# Side-chain substitutions in a nanobody against a mycobacterial Rieske protein

The target is a Rieske domain-containing protein from an unclassified Mycobacterium, possibly one domain of it: MTAADAGRWQAVLGDATALPAEGQSCVYEADGRRIAVFNVGGELHAIDDTCTHRPASLSEDGELDDGVLVCGWHGSMFELATGKNVGPPACDALRTYDLEIDDSVLAVERG

The starting binder is a nanobody, numbered sequentially rather than by an antibody scheme: EVQLVESGGGVVQPGGSLRLSCVASRIDFRRLRMAWYRQTPGNQRDWLATILSEKVMLYADSVKGRFTVSRDNAKNTVYLQMNSLRPEDTALYYCRDQKHNYWGQGTLVTVSS

The two are predicted to dock like this:
Amino acid sequence: MTAADAGRWQAVLGDATALPAEGQSCVYEADGRRIAVFNVGGELHAIDDTCTHRPASLSEDGELDDGVLVCGWHGSMFELATGKNVGPPACDALRTYDLEIDDSVLAVERG
Amino acid sequence: EVQLVESGGGVVQPGGSLRLSCVASRIDFRRLRMAWYRQTPGNQRDWLATILSEKVMLYADSVKGRFTVSRDNAKNTVYLQMNSLRPEDTALYYCRDQKHNYWGQGTLVTVSS
């Protein structure tokens, strides 16, 4: 195991038949993490559900406007597709995940 | 680079069917998220369907039950089977590699009596 292997992990989220409909999101728990999956115009985006400023739920308490996810507590802003922090008070990016579907099993890998 | 080529468009009467094909070249065709869109003049491209695996697909409400997306990994091809076509389905249809944001050139579907 190299350092690169230690920084990459995969977790099973569940059955891929329960993916969110367009304009919706679902939250999954895996390996102690809350992972939100958003369906935006048929594109799936997986991110940590917890804002990097405070432990707000981005899926439950946030708003998505033109690809920018706005935390409902203090207004931190993140690009949904990349996790990049684009507005304060947060200063760290969200973790994003690569979704993998094999057969009907939904999994994520830290990208 | 990814190159996507759509085919199968044409003229069909209302209620008819067409199958569109999208052949991907120079692509790692594993578990790519391939999708179909359509565009009418003066409008943005509308998402129709995404195929995530041979068994997992997402559909826009407007086409659910009428359109089916599928893939043949041996041929690097994604299909869109369109049934019960209506005049409002007339559009330029595109396939897209959602992960790398690459589009094909489009294939025209005309539904008219």
């Amino acid at each position: 195991m190299t350092a690169a292997d230690a920084g990459r992990w995969q977790a099973v989220l569940g059955d891929a038949t329960a993916l969110p409909a367009e304009g919706q999101s679902c939250v999954y728990e895996a390996d102690g993490r809350r992972i939100a999956v958003f369906n935006v115009g048929g594109e799936l985006h997986a991110i940590d559900d917890t804002c990097t400023h405070r432990p707000a739920s981005l899926s439950e308490d946030g708003e998505l406007d033109d690809g920018v996810l706005v935390c409902g507590w203090h207004g931190s802003m993140f690009e949904l597709a990349t996790g990049k922090n684009v507005g304060p008070p947060a200063c760290d990016a969200l973790r994003t995940y690569d979704l993998e579907i094999d057969d009907s099993v939904l999994a994520v890998e830290r990208g | 680079e990814v190159q996507l080529v759509e085919s199968g468009g044409g003229v069909v009467q209302p209620g008819g069917s067409l199958r569109l094909s999208c052949v991907a070249s120079r692509i790692d065709f594993r578990r790519l998220r391939m999708a179909w869109y359509r565009q009418t003049p003066g409008n943005q491209r509308d998402w129709l369907a995404t195929i995530l695996s041979e068994k997992v697909m997402l559909y826009a409400d407007s086409v659910k039950g009428r359109f089916t997306v599928s893939r043949d990994n041996a041929k690097n091809t994604v299909y869109l089977q369109m049934n019960s076509l209506r005049p409002e389905d007339t559009a330029l249809y595109y396939c897209r590699d959602q992960k790398h944001n690459y589009w094909g050139q489009g294939t025209l579907v005309t539904v008219s009596s």

The site spans the target strands bearing Glu43, Leu44 and Ile101, together with neighbouring loops. The binder's Leu52, Val56 and Leu58 cover a hydrophobic patch formed by target Ala16, Leu19, Leu44 and Ile101, while framework Trp47 lies against target Glu22, Gly41 and Gly42. Binder Arg31, Lys55 and Arg96 form salt bridges with target Asp102, Asp103 and Glu43 respectively, and binder Arg33, Thr50, Ser53 and Gln98 hydrogen-bond to the target's backbone.

All structures and effects of substitution described here are computed, not measured. Each trial modifies the best design so far, the incumbent, and is compared with it.

## Trial 1: Leu32→Ala + Arg33→Tyr + Met57→Pro + Asn101→Asp

Introducing Leu32→Ala + Arg33→Tyr + Met57→Pro + Asn101→Asp is predicted to lower binding sharply. No reliable pose emerges. Of the four original residues, only Arg33 in CDR1 holds a steady contact, a hydrogen bond to the backbone of target Leu44. A rigid aromatic ring may fit poorly there, but the trial cannot apportion blame.

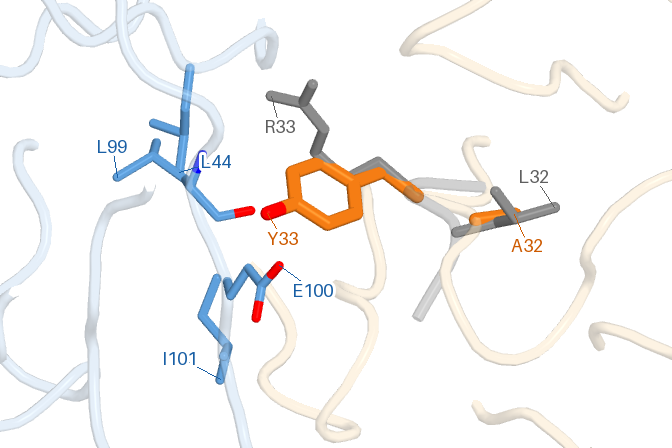
Arg33→Tyr and Leu32→Ala laid onto the incumbent's pose near target Leu44, Leu99, Glu100 and Ile101, with old side chains gray, new ones orange and target residues blue. Each close-up shows one of several predicted models, with close polar atoms joined by dashes; the text counts only contacts that most of the models share.

## Trial 2: Arg33→Gln

With Arg33→Gln, predicted affinity stays about level. The hydrogen bond moves from the backbone of target Leu44 to that of Leu99, suggesting that a neutral amide can serve here without arginine's charge. The starting design remains the incumbent.

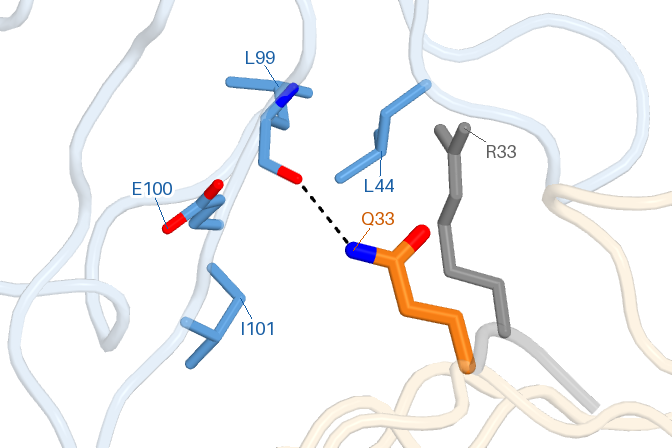
Arg33→Gln beside target Leu44, Leu99, Glu100 and Ile101.

## Trial 3: Arg33→Leu

Arg33→Leu likely disfavors complex formation, and is dropped. Leucine's side chain cannot hydrogen-bond to target Leu44 and finds no lasting contact in exchange. Although hydrophobic residues lie nearby, this position seems better matched to the target's polar backbone.

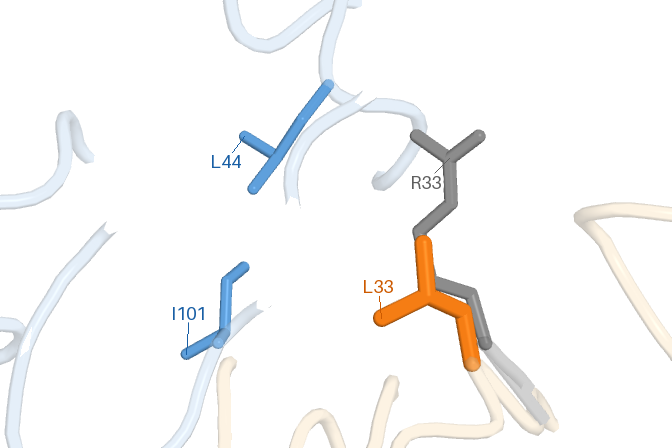
Arg33→Leu beside target Leu44 and Ile101.

## Trial 4: Arg31→Tyr + Leu32→Ala + Arg33→Gln + His100→Gly

Arg31→Tyr + Leu32→Ala + Arg33→Gln + His100→Gly is predicted to enhance affinity, and this variant becomes the incumbent. In CDR1, Tyr31 gives up the salt bridge to target Asp102 and only grazes that residue and Ile101, while Gln33 brushes target Leu99 and Ile101. Binder positions 32 and 100 have no steady contact before or after. In CDR3, the binder's Lys99 gains a hydrogen bond to the backbone of target Leu99. These contacts do not clearly explain the gain, and no single substitution can be credited.

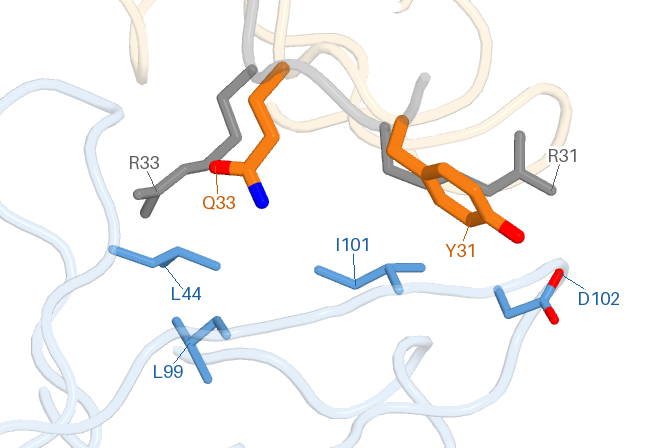
Arg31→Tyr and Arg33→Gln beside target Leu44, Leu99, Ile101 and Asp102.

## Trial 5: Ser53→Glu

The predicted consequence of Ser53→Glu is a large loss. Ser53, in CDR2, rests against target Asp103 and hydrogen-bonds to its backbone, whereas the variant cannot be placed with confidence. Glutamate probably brings both bulk and repulsion to a loop that already carries Asp102 and Asp103. Serine stays.

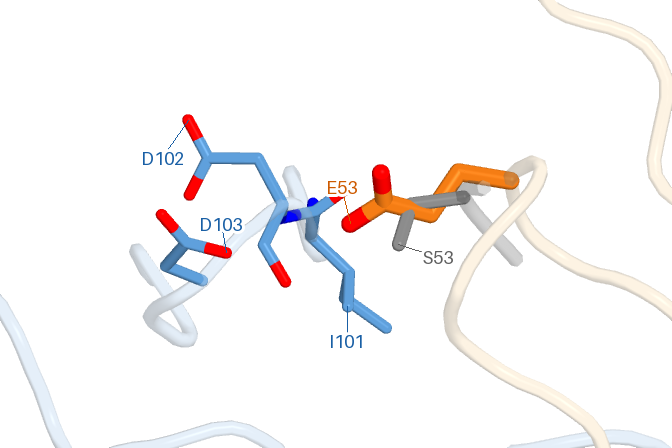
Ser53→Glu beside target Ile101, Asp102 and Asp103.

## Trial 6: Leu52→Ile

Introducing Leu52→Ile is expected to weaken binding severely, and is not carried forward. Leu52 of CDR2 packs against target Ile101, and its isomer yields no dependable pose. Hydrophobicity is conserved, so shape is the likely cause: isoleucine branches closer to the backbone and may crowd the loop or fit the patch less well.

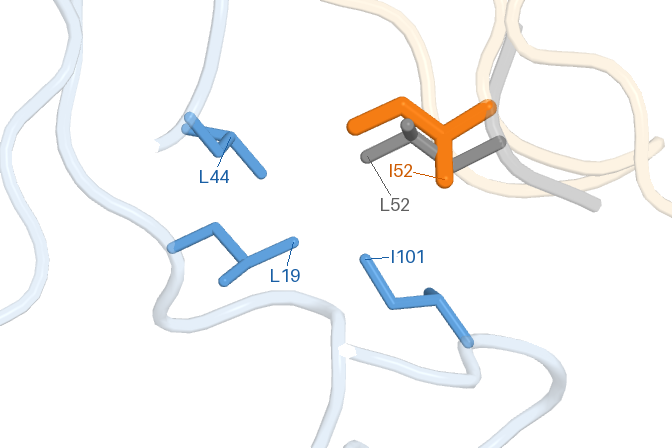
Leu52→Ile beside target Leu19, Leu44 and Ile101.

## Trial 7: Lys55→Arg

With Lys55→Arg, predicted affinity improves, giving a new incumbent. This CDR2 position keeps its salt bridge to target Asp103, though not lysine's packing against it. Binder Leu52 gains contact with target Leu44, while Ser53 loses its hold on Asp103. Arginine's planar guanidinium group pairs well with carboxylates, which may account for the gain along with the added hydrophobic packing.

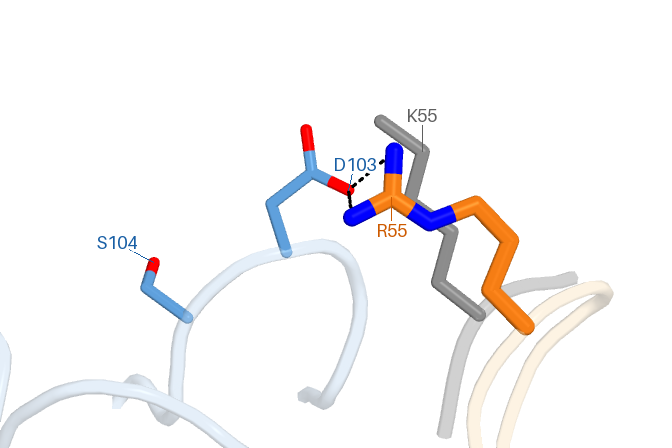
Lys55→Arg beside target Asp103 and Ser104.

## Trial 8: Met57→Pro

Met57→Pro likely favors complex formation, and is adopted. Neither residue makes steady contact with the target, but the pose shifts. Binder Gln33 trades a backbone hydrogen bond with target Leu99 for one with Leu44, against which it also packs. Binder Lys99 settles against target Glu43, and Val56 leaves target Ala16. Proline restricts the backbone, so it may act indirectly by shaping CDR2.

With Ala32 and Pro57 both now accommodated, suspicion for the first trial falls on binder Tyr33 or Asp101, although the background differs.

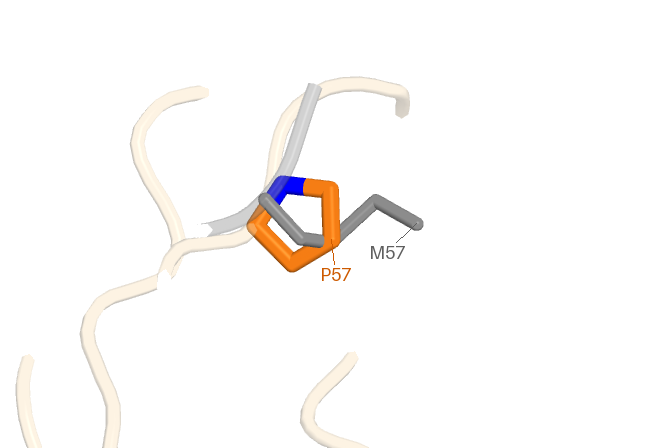
Met57→Pro, with no target residue near enough to be drawn.

## Trial 9: Val56→Met

Compared with the incumbent, Val56→Met is predicted to reduce affinity. Valine, in CDR2, packs against target Ile101, whereas the longer methionine reaches Ala16 instead. A compact side chain on Ile101 appears to be worth more than a flexible one on a small alanine, and valine is retained.

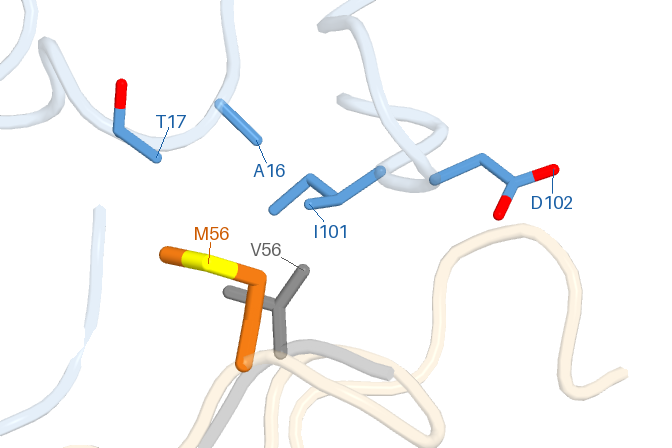
Val56→Met beside target Ala16, Thr17, Ile101 and Asp102.

## Trial 10: Gln33→Arg

The computed effect of Gln33→Arg is a large loss, so glutamine stays. The restored arginine bonds to the backbone of target Leu99 instead of Leu44, and the pose moves. Binder Val56 and Leu58 gain contacts with target Ala16 and Leu44 respectively, but Tyr31 leaves target Glu100, and Lys99 loses its packing and salt bridge with target Glu43. Arginine and glutamine are about equivalent in the starting design, so the longer residue seems to conflict specifically with the present arrangement.

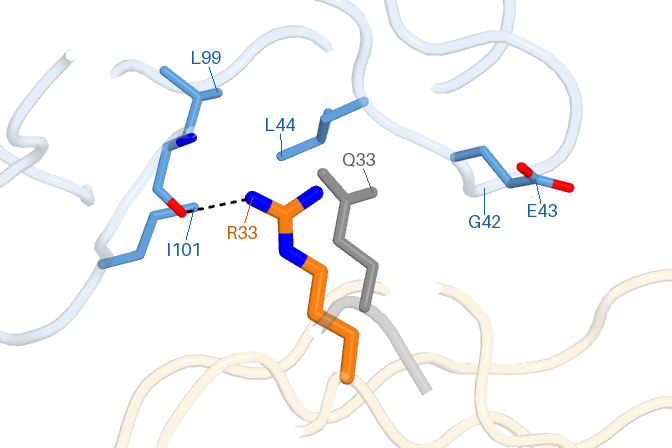
Gln33→Arg beside target Gly42, Glu43, Leu44, Leu99 and Ile101.

## Trial 11: Thr50→Tyr

Introducing Thr50→Tyr is predicted to lower binding greatly, and is rejected. Thr50 of CDR2 hydrogen-bonds to the backbone of target Gly42, while the variant has no well-defined pose. Tyrosine also has a hydroxyl, but at the far end of a ring for which this close approach probably leaves no room.

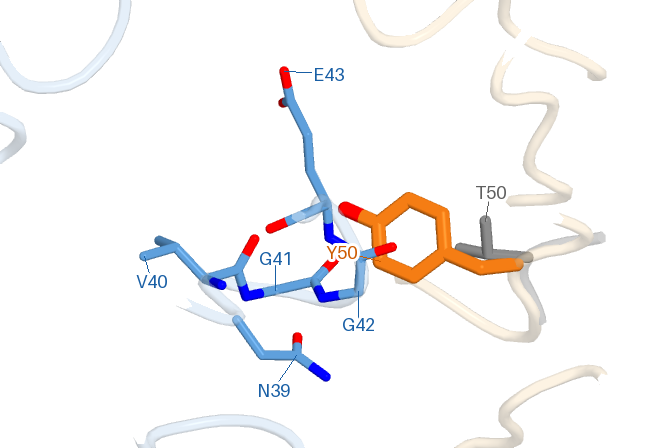
Thr50→Tyr laid onto the incumbent's pose near target Asn39, Gly41, Gly42 and Glu43.

## Trial 12: Arg30→Thr

With Arg30→Thr, predicted affinity is roughly retained, and the incumbent stands. Arg30, in CDR1, forms a salt bridge with target Asp5 and lies against target Glu100; threonine keeps neither contact. These interactions evidently add little, perhaps because an exposed ion pair competes with water.

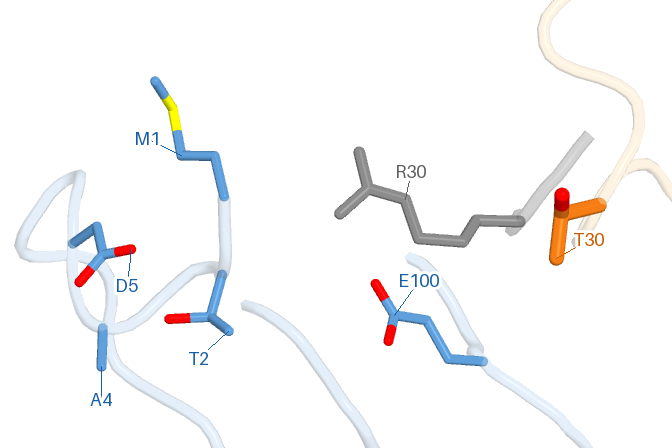
Arg30→Thr beside target Met1, Asp5 and Glu100.

## Trial 13: Arg96→Gln

Arg96→Gln likely disfavors complex formation strongly, and is discarded. The CDR3 salt bridge to target Glu43 disappears, and the neutral glutamine finds no steady partner. Binder Gln33 also loses its contacts with target Leu44, and Lys99 its packing on Glu43. Unlike the bridge from Arg30, this one appears to hold neighbouring contacts in place.

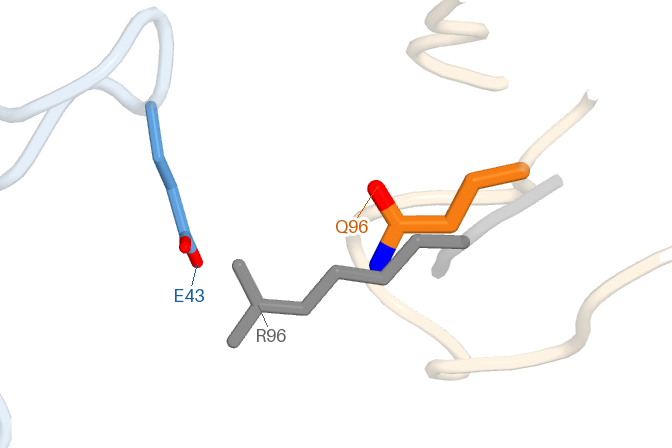
Arg96→Gln beside target Glu43.

## Trial 14: Arg30→Lys + Tyr31→Phe + Arg55→Thr + Arg96→Phe

Arg30→Lys + Tyr31→Phe + Arg55→Thr + Arg96→Phe is predicted to reduce affinity drastically, and the incumbent is kept. No credible pose is found. Lys30 preserves the charge facing target Asp5, and Phe31 preserves the ring that in the incumbent covers target Asp98, Leu99, Glu100 and Val108. The other substitutions remove salt bridges, from Arg55 to target Asp102 and Asp103 and from Arg96 to target Glu43. Given the preceding trial, losing Arg96 could suffice, though the effects are not separated.

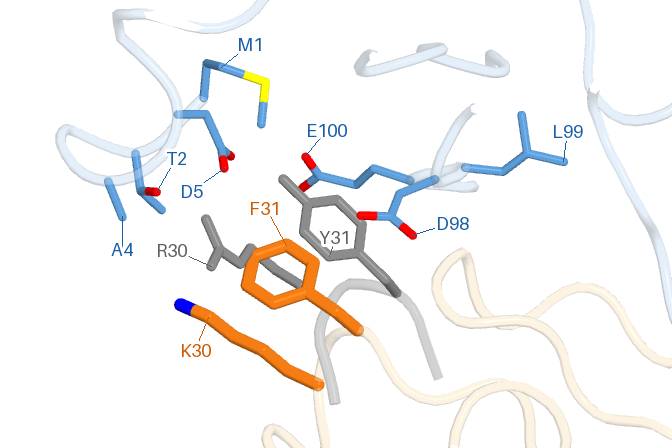
Tyr31→Phe and Arg30→Lys laid onto the incumbent's pose near target Asp5, Asp98, Leu99 and Glu100.

## Trial 15: Leu52→Arg

For Leu52→Arg, the prediction is a steep loss, and leucine stays. Leu52 sits on target Leu44 and Ile101, and with arginine the pose becomes uncertain. Burying a charge against these hydrocarbon side chains would be costly. Together with the isoleucine result, this suggests a need for both nonpolar character and a particular shape.

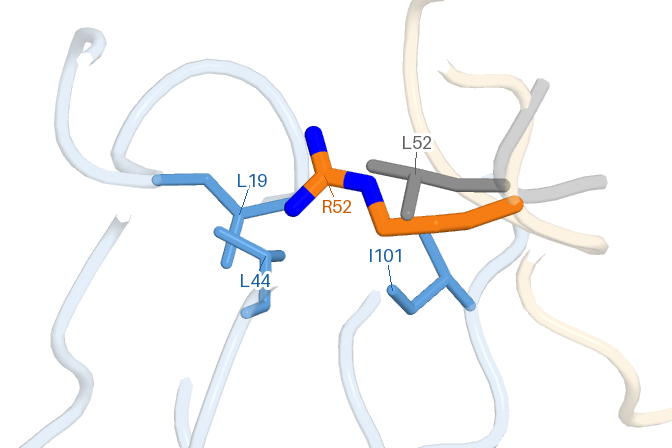
Leu52→Arg laid onto the incumbent's pose near target Leu19, Leu44 and Ile101.

## Trial 16: Tyr31→Phe + Thr50→Asn + Leu52→Phe + Arg55→Phe

Introducing Tyr31→Phe + Thr50→Asn + Leu52→Phe + Arg55→Phe is expected to lower binding markedly, and none is kept. The variant has no trustworthy pose. It removes the hydroxyl of Tyr31, alters the group bonded to target Gly42, enlarges the residue on target Leu44 and Ile101, and neutralizes the partner of target Asp102 and Asp103. Any of these could contribute, and Phe31 is never tested alone.

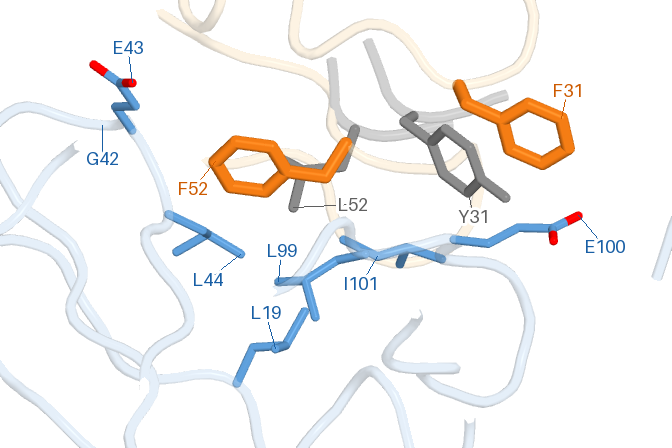
Tyr31→Phe and Leu52→Phe laid onto the incumbent's pose near target Leu44, Leu99, Glu100 and Ile101.

## Trial 17: Gln33→Asp

With Gln33→Asp, predicted affinity falls far below the incumbent's. Glutamine's hydrogen bond and packing at target Leu44 give way to an unresolved pose. Aspartate is shorter, lacks a side-chain hydrogen-bond donor and would place negative charge near target Glu43, all plausible liabilities.

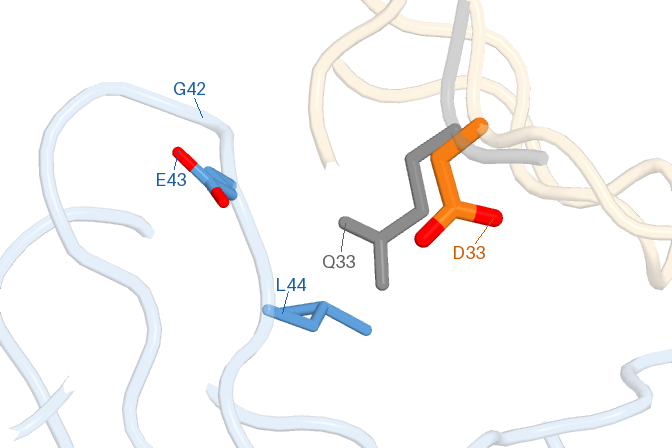
Gln33→Asp laid onto the incumbent's pose near target Gly42, Glu43 and Leu44.

## The resulting design

The best design is the incumbent from trial 8, carrying Arg31→Tyr + Leu32→Ala + Arg33→Gln + Lys55→Arg + Met57→Pro + His100→Gly. Its interface is modelled with confidence, and its predicted binding far exceeds that of the starting nanobody.

Its sequence is: EVQLVESGGGVVQPGGSLRLSCVASRIDFRYAQMAWYRQTPGNQRDWLATILSERVPLYADSVKGRFTVSRDNAKNTVYLQMNSLRPEDTALYYCRDQKGNYWGQGTLVTVSS

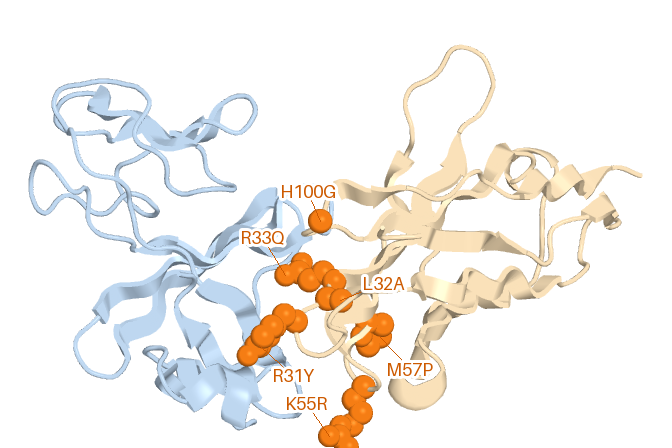
The final complex, with the target pale blue, the binder pale orange and side chains that differ from the start as orange spheres.

## What the target wants from a binder

The predictions favor positive charge at two acidic sites. Binder Arg96 pairs with target Glu43, joined by Lys99, which also hydrogen-bonds to target His45 and the Leu44 backbone, though it lies near the like charge of target Arg110. Binder Arg55 pairs with target Asp102 and Asp103 and is preferred to lysine. The charge at binder position 30 appears dispensable.

Between these sites, the models favor closely fitted nonpolar residues: Leu52 on target Leu44 and Ile101, and Val56 on Ile101. Small or neutral polar side chains suit the target's backbone, with binder Gln33 at Leu44, Thr50 and Gln98 at Gly42, and Ser53 at Ile101. Binder Tyr31 and Trp47 add aromatic packing, although their individual contributions are not isolated, and Pro57 seems to help without steady contact.

The predictions argue against acidic residues at binder positions 33 and 53, leucine at 33 or arginine there in the final pose, a bulky ring at 50, isoleucine or arginine at 52, methionine at 56, and loss of the charge at 96.